The target is a DUF2087 domain-containing protein from Micrococcales.

Target sequence: MDFPTPPPDLARLFNKHGDLVSMPVKKDLRLQFLTWIASTLPKGRDLTETEINAGLRPIDGDVATLRRYLVEAGLVERPSPGTYRVPAVAD

Starting nanobody, numbered sequentially along the chain: EVQLVESGGGLVQPGGSLRLSCAASGRTSDVNVMGWYRQAPGKGRELVAGIIISNGGTGYADSVKGRFTISRDNAKNTLYLQMNSLRPEDTAVYYCAFARRLFQLLRGSSSAYWGQGTLVTVSS

Predicted starting complex, target first:
Amino acid sequence: MDFPTPPPDLARLFNKHGDLVSMPVKKDLRLQFLTWIASTLPKGRDLTETEINAGLRPIDGDVATLRRYLVEAGLVERPSPGTYRVPAVAD
Amino acid sequence: EVQLVESGGGLVQPGGSLRLSCAASGRTSDVNVMGWYRQAPGKGRELVAGIIISNGGTGYADSVKGRFTISRDNAKNTLYLQMNSLRPEDTAVYYCAFARRLFQLLRGSSSAYWGQGTLVTVSS
Repeated sequence: MDFPTPPPDLARLFNKHGDLVSMPVKKDLRLQFLTWIASTLPKGRDLTETEINAGLRPIDGDVATLRRYLVEAGLVERPSPGTYRVPAVAD
Repeated sequence: EVQLVESGGGLVQPGGSLRLSCAASGRTSDVNVMGWYRQAPGKGRELVAGIIISNGGTGYADSVKGRFTISRDNAKNTLYLQMNSLRPEDTAVYYCAFARRLFQLLRGSSSAYWGQGTLVTVSS
């Protein structure tokens, strides 16, 4: 399946309704999780806040928290207020 | 409270084509992902294709990649599966699924919305 699927270790982070139970505390698992989330987003172009939120909503309802973690991890750039970008280079 | 109805199944020769439709009724405002599952006789359900509403991103099982195309019609609230170059091993009951979360679709969760299925038979 070339639809973005989470690594098996991440499956237990979601309850039976598909909602994220908690953000991983351990650094390696958190980075793996955030990297997978970033892989599901449009890359190589500017996204409005509305656009990136819509891309995150299939993952979890608390999109602001996900977006903050992605920016803090360096997986999503914020070139200007209200504008986001997933780099195309490394992936 | 979403109801899904599949149609377009039938008998077709190997190499043929079919187009499946999934019409939704009810409130779909919280639906973020959609997909097609299939279940061959005596086998488990298999995710065949999926689509993310917000960006149109699609994914396919390796067994159908290049032959099947998932698409949707925003205006009609309808999901499609165009199946080309059909093979006998594609014979199955095909189900559409609508979900709030990606992981509901990926797991085949009972909490997703499911249609009743439409039978596709590929035989000489």

All structures and outcomes here are computed, so every statement about binding is a prediction rather than a measurement.

## Candidate 1

Q: What happens with G57D in the nanobody's CDR2 and Q104Y in its CDR3?

A: Predicted affinity falls, and the starting design remains the parent. There, Gly57 grazes target Phe3 and Gln104 hydrogen-bonds to the backbone of target His17. The candidate cannot be placed reliably on the target, so contacts cannot explain the loss.

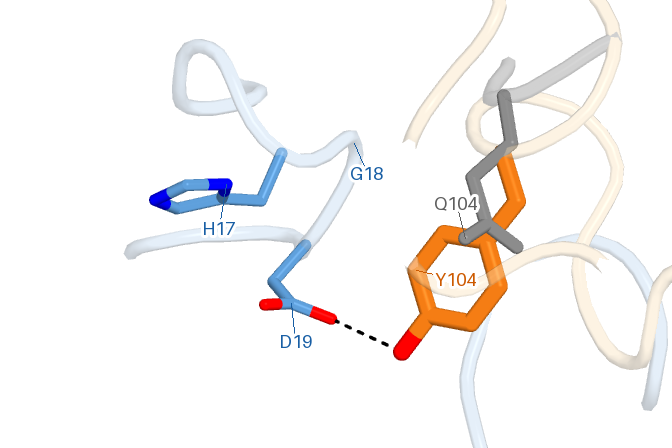
Q104Y near target His17, Gly18 and Asp19, with the old side chain gray, the new one orange and target residues blue. Dashes in these pictures mark polar contacts in a single prediction; the text counts only contacts that most of the models share.

## Candidate 2

Q: How does CDR3 take R100H and R101Y?

A: The pair is predicted to be harmful and is dropped. Both arginines form salt bridges with target Asp19, and Arg101 also hydrogen-bonds to the backbone of target Arg57. Removing both positive charges may be the cost, though the new binding arrangement is too uncertain to tell.

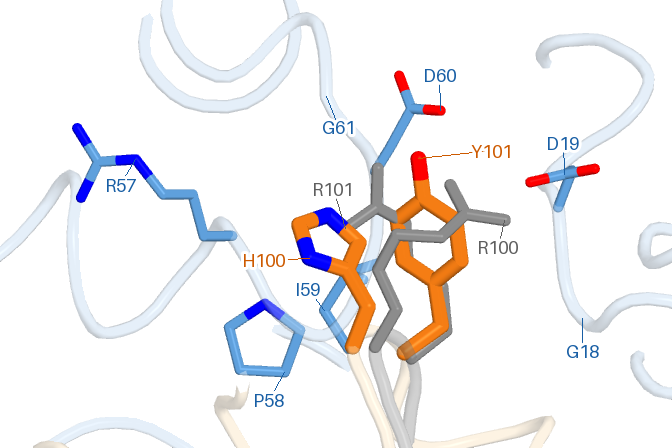
R100H and R101Y near target Asp19, Arg57 and Asp60.

## Candidate 3

Q: What about G57R in CDR2, with R107T in CDR3?

A: Predicted affinity rises, making this the new parent. Binder Arg57 reaches where glycine could not, resting on target Pro4 and hydrogen-bonding to the Ser39 backbone, despite the nearby positive charge of Lys43. Thr107 gives up arginine's bond to the target's Ala11 backbone and finds no lasting partner. Position 57 is therefore the likelier, though unproven, source of the gain.

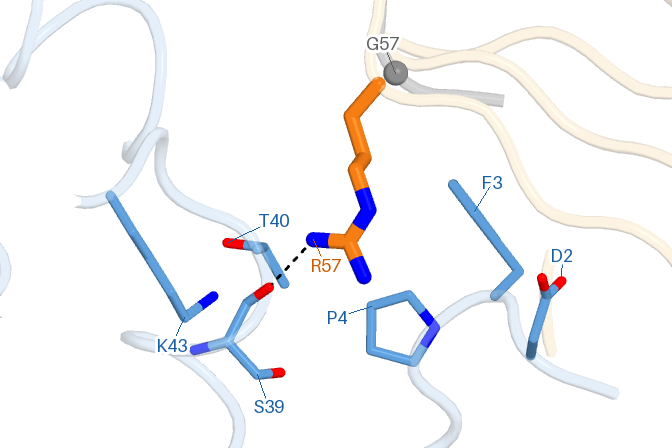
G57R near target Pro4, Ser39 and Lys43.

## Candidate 4

Q: What follows from the neighboring CDR2 replacements S54A and N55F?

A: Predicted affinity rises sharply, and both pass into the parent. Binder Ala54 still touches target Ala54 but loses serine's hydrogen bond. Asn55 had touched target Pro42 and bonded to the Thr40 backbone, whereas Phe55 spreads across Pro42, Leu47 and Glu51. Covering this largely nonpolar patch plausibly outweighs the lost bonds. Binder Arg57 also no longer sits close to target Lys43.

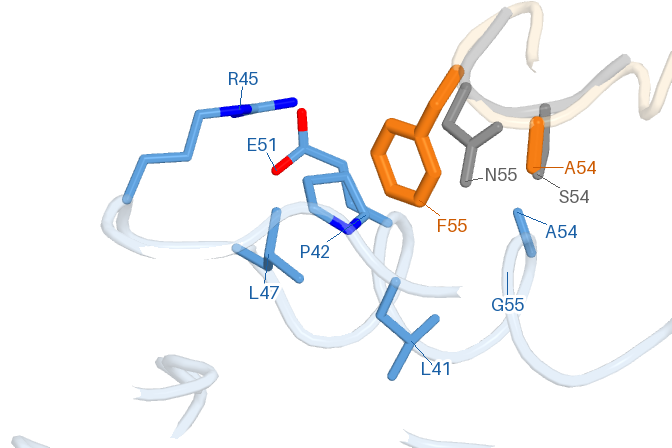
S54A and N55F near target Pro42, Leu47, Glu51 and Ala54.

## Candidate 5

Q: How do G50I and F55V, both in CDR2, fare?

A: They are predicted to be harmless, and the parent stays. Val55 keeps target Pro42 but lets go of Leu47 and Glu51, while Ile50 leans on target Phe3, which glycine only grazed. One nonpolar contact may compensate for another.

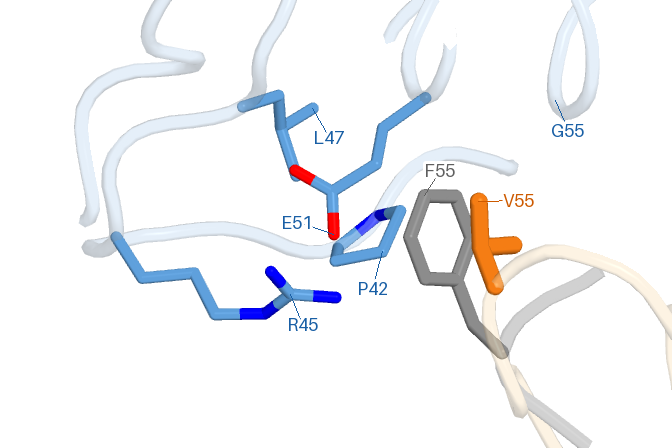
F55V near target Pro42, Leu47 and Glu51.

## Candidate 6

Q: What do F103L and S109Y do to CDR3?

A: Predicted affinity holds steady, and neither is kept. Leu103 retains target Pro6 and Phe14 while losing Ala11, suggesting that this nonpolar spot does not require a ring. Tyr109 lies against target Lys16 instead of bonding to its backbone, a role that binder Ser111 takes over.

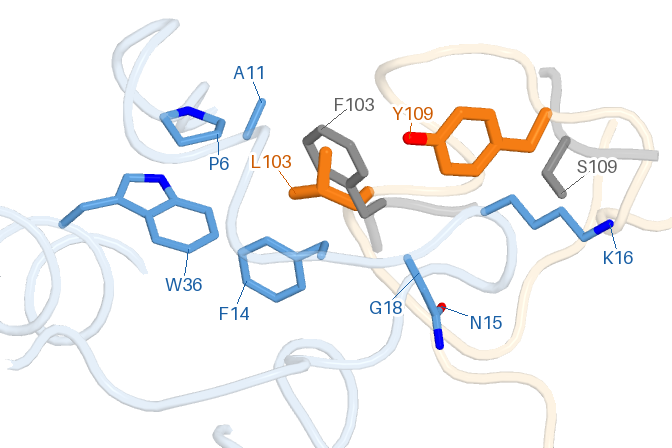
F103L and S109Y near target Pro6, Phe14 and Lys16.

## Candidate 7

Q: What if F55N in CDR2 accompanies R101G in CDR3?

A: This is predicted to be very harmful and is discarded. Asn55 leaves phenylalanine's patch and only brushes target Gly55. Gly101, with no side chain, loses the salt bridge to target Asp19, the bond to the Arg57 backbone, and contact with Gly18 and Asp60. Both losses may contribute.

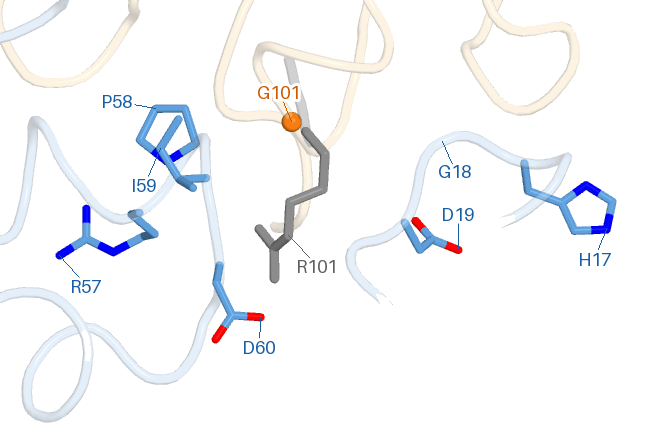
R101G near target Asp19, Arg57 and Pro58.

## Candidate 8

Q: Do T58V in CDR2 and Q104E in CDR3 make a difference?

A: The pair is predicted to be harmless, leaving the parent in place. Position 58 only skims the target's N-terminus with either side chain. Glu104 stays against target His17 without glutamine's backbone hydrogen bond, so that bond appears dispensable.

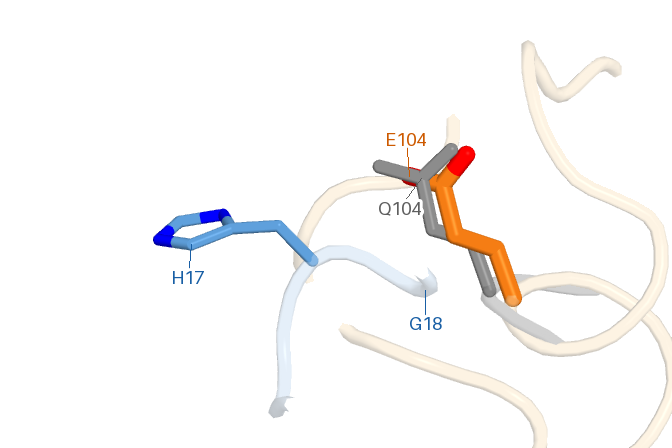
Q104E near target His17 and Gly18.

## Candidate 9

Q: Where do R57H in CDR2 and L106G in CDR3 lead?

A: Predicted affinity is essentially unchanged, as is the parent. His57 keeps target Pro4 but loses the bond to Ser39, hinting that covering the proline matters more. Gly106 gives up leucine's hold on target Phe3 and Thr5, perhaps offset by new bonds from binder Asp62 and Ser111 to the backbone of target Met1 and Lys16.

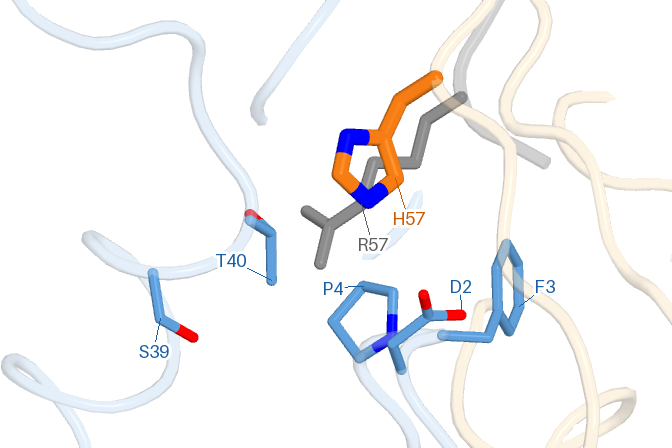
R57H near target Pro4 and Ser39.

## Candidate 10

Q: Consider N32S in CDR1 with F55L in CDR2: what results?

A: Predicted affinity falls, and the parent stands. Ser32 keeps target Pro58 but loses asparagine's contact with target Arg57. Leu55 reaches only Pro42 of phenylalanine's patch. Valine did likewise without a net penalty, so the difference may lie in the accompanying replacements.

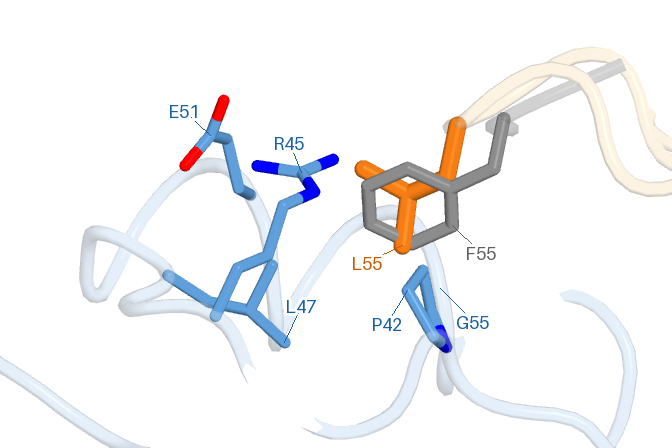
F55L near target Pro42, Leu47 and Glu51.

## Candidate 11

Q: How does CDR2 respond to I52Y and R57N?

A: The combination is predicted to be harmful and is set aside. Tyr52 keeps isoleucine's contact with target Phe3 and adds Pro4 and Thr40, but Asn57 loses arginine's hold on Pro4 and Ser39. The tyrosine may crowd its neighbor, or asparagine may simply be too short.

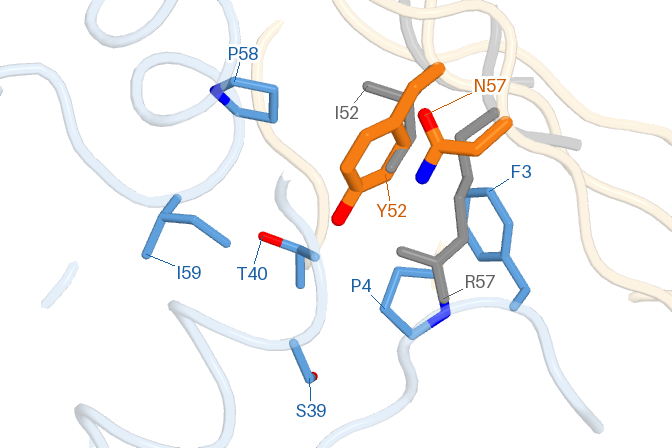
I52Y and R57N near target Phe3, Pro4, Ser39 and Thr40.

## Candidate 12

Q: What comes of R101K and L106S in CDR3?

A: They are predicted to be harmless but are not adopted. Lys101 keeps target Gly18 and the bond to the target's Arg57 backbone, though the Asp19 salt bridge and Asp60 contact disappear. A long, positive hydrogen-bond donor seems sufficient. Ser106 retains target Thr5 and releases Phe3, again suggesting that leucine is optional.

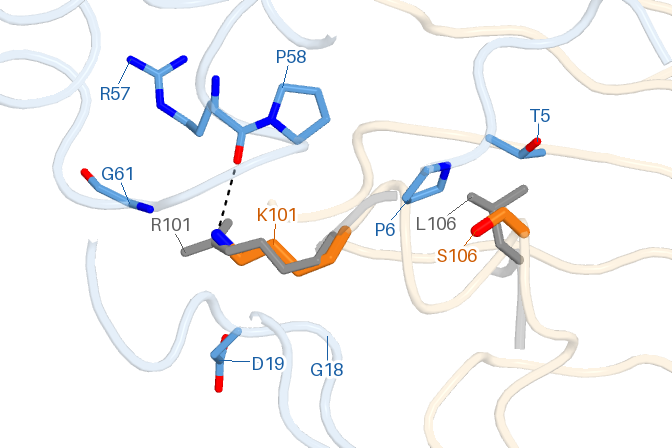
R101K and L106S near target Thr5, Gly18, Asp19 and Arg57.

## Candidate 13

Q: And F55N in CDR2 with F103D in CDR3?

A: Predicted affinity falls steeply, so the parent is retained. Asn55 touches target Pro42 and bonds to the Thr40 backbone, but leaves Leu47 and Glu51. Asp103 keeps target Phe14 and loses Pro6 and Ala11. Putting polar groups, one of them charged, on nonpolar surfaces probably costs more than the hydrogen bond returns.

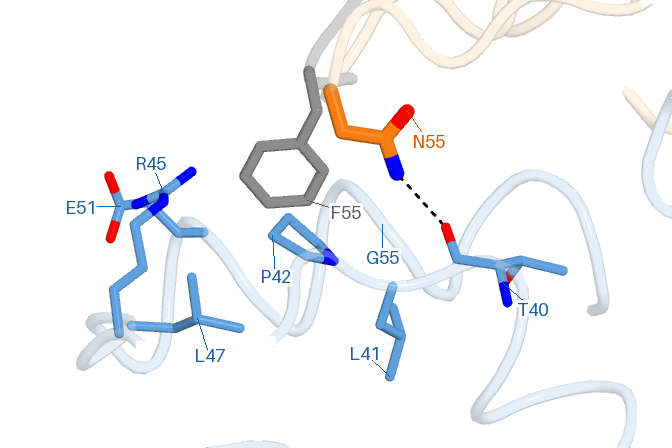
F55N near target Thr40, Pro42, Leu47 and Glu51.

## Candidate 14

Q: What is the effect of G50S in CDR2 and R101M in CDR3?

A: These are predicted to be harmful and go no further. Met101 fits against target Gly18, Pro58, Ile59 and Asp60, yet offers neither arginine's charge nor its hydrogen bond. Comparison with lysine suggests that length alone is insufficient. Ser50 may also contribute, since it meets target Phe3 while binder Ile52 loses that contact.

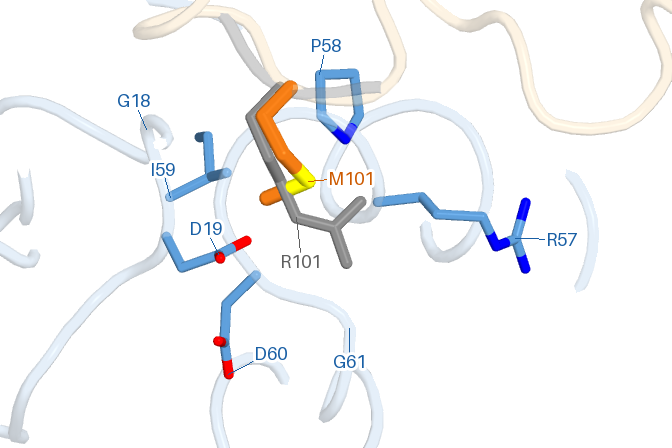
R101M near target Asp19, Pro58, Ile59 and Asp60.

## Candidate 15

Q: What happens when F55E in CDR2 joins L106I in CDR3?

A: Predicted affinity falls, and neither is carried forward. Glu55 bonds to the backbone of target Gly55 but abandons phenylalanine's patch, where target Glu51 may repel it. Binder Arg57 also loses target Pro4 and Ser39. Ile106 keeps target Phe3 and trades Thr5 for Pro6, seemingly a milder change at a tolerant position.

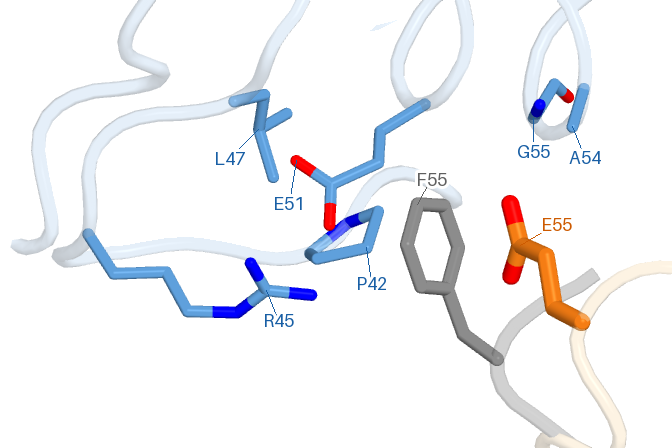
F55E near target Pro42, Leu47, Glu51 and Gly55.

## Candidate 16

Q: How do N32L in CDR1 and F103I in CDR3 compare with the parent?

A: The pair is predicted to be helpful and becomes the new parent. Leu32 meets target Arg57 and Pro58 as asparagine did, but with a nonpolar surface that may suit them better. Ile103 keeps target Ala11 and Phe14 and exchanges Pro6 for Gly18, while binder Leu106 picks up Pro6. Either replacement could account for the gain.

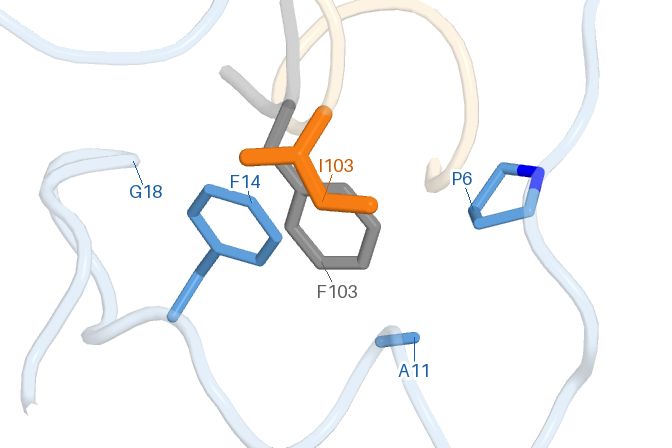
F103I near target Pro6, Ala11, Phe14 and Gly18.

## Candidate 17

Q: What do V33L in CDR1 and G59F in CDR2 bring?

A: Predicted affinity stays level, so the parent is unchanged. Leu33 loses valine's faint touch on target Pro58. Phe59 covers target Met1, Asp2 and Phe3, which glycine only skimmed, but binder Ser109 loses its bond to target Lys16. The gains and losses may cancel.

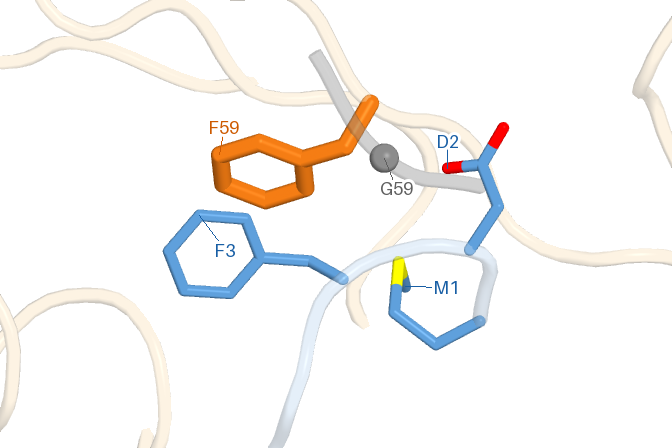
G59F near target Met1, Asp2 and Phe3.

## What this target wants

The best design is candidate 16, which carries N32L, S54A, N55F, G57R, F103I and R107T. Its modelled interface is confident, and its predicted affinity is far above that of the start.

Final sequence: EVQLVESGGGLVQPGGSLRLSCAASGRTSDVLVMGWYRQAPGKGRELVAGIIIAFGRTGYADSVKGRFTISRDNAKNTLYLQMNSLRPEDTAVYYCAFARRLIQLLTGSSSAYWGQGTLVTVSS

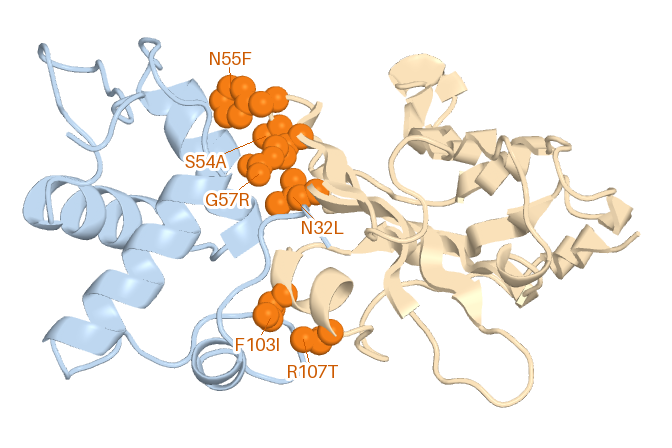
The whole final complex, with the target pale blue, the binder pale orange and side chains that differ from the start as orange spheres.

Since replacements came in pairs, single-position preferences are inferences. The predictions favor nonpolar side chains at three binder positions: phenylalanine at 55 over target Pro42, Leu47 and Glu51; isoleucine or another sizable hydrophobe at 103 by target Ala11 and Phe14; and leucine at 32 by target Pro58.

They also favor arginine or lysine at binder position 101, bonding to the target's Arg57 backbone, and arginine or histidine at binder position 57, reaching target Pro4. Binder Arg100 pairs with target Asp19, and Ile52 contacts target Phe3. Binder Leu102, against target Phe3, Trp36, Pro58 and Ile59, and Tyr60 and Lys65, at target Asp2, also carry the modelled interface but are never varied.

Binder position 106 tolerates small residues, and extra bulk at 50 or 59 brings no evident gain. The predictions argue against polar or acidic residues at 55, aspartate at 103, aspartate or asparagine at 57, and losing the positive charge at 101.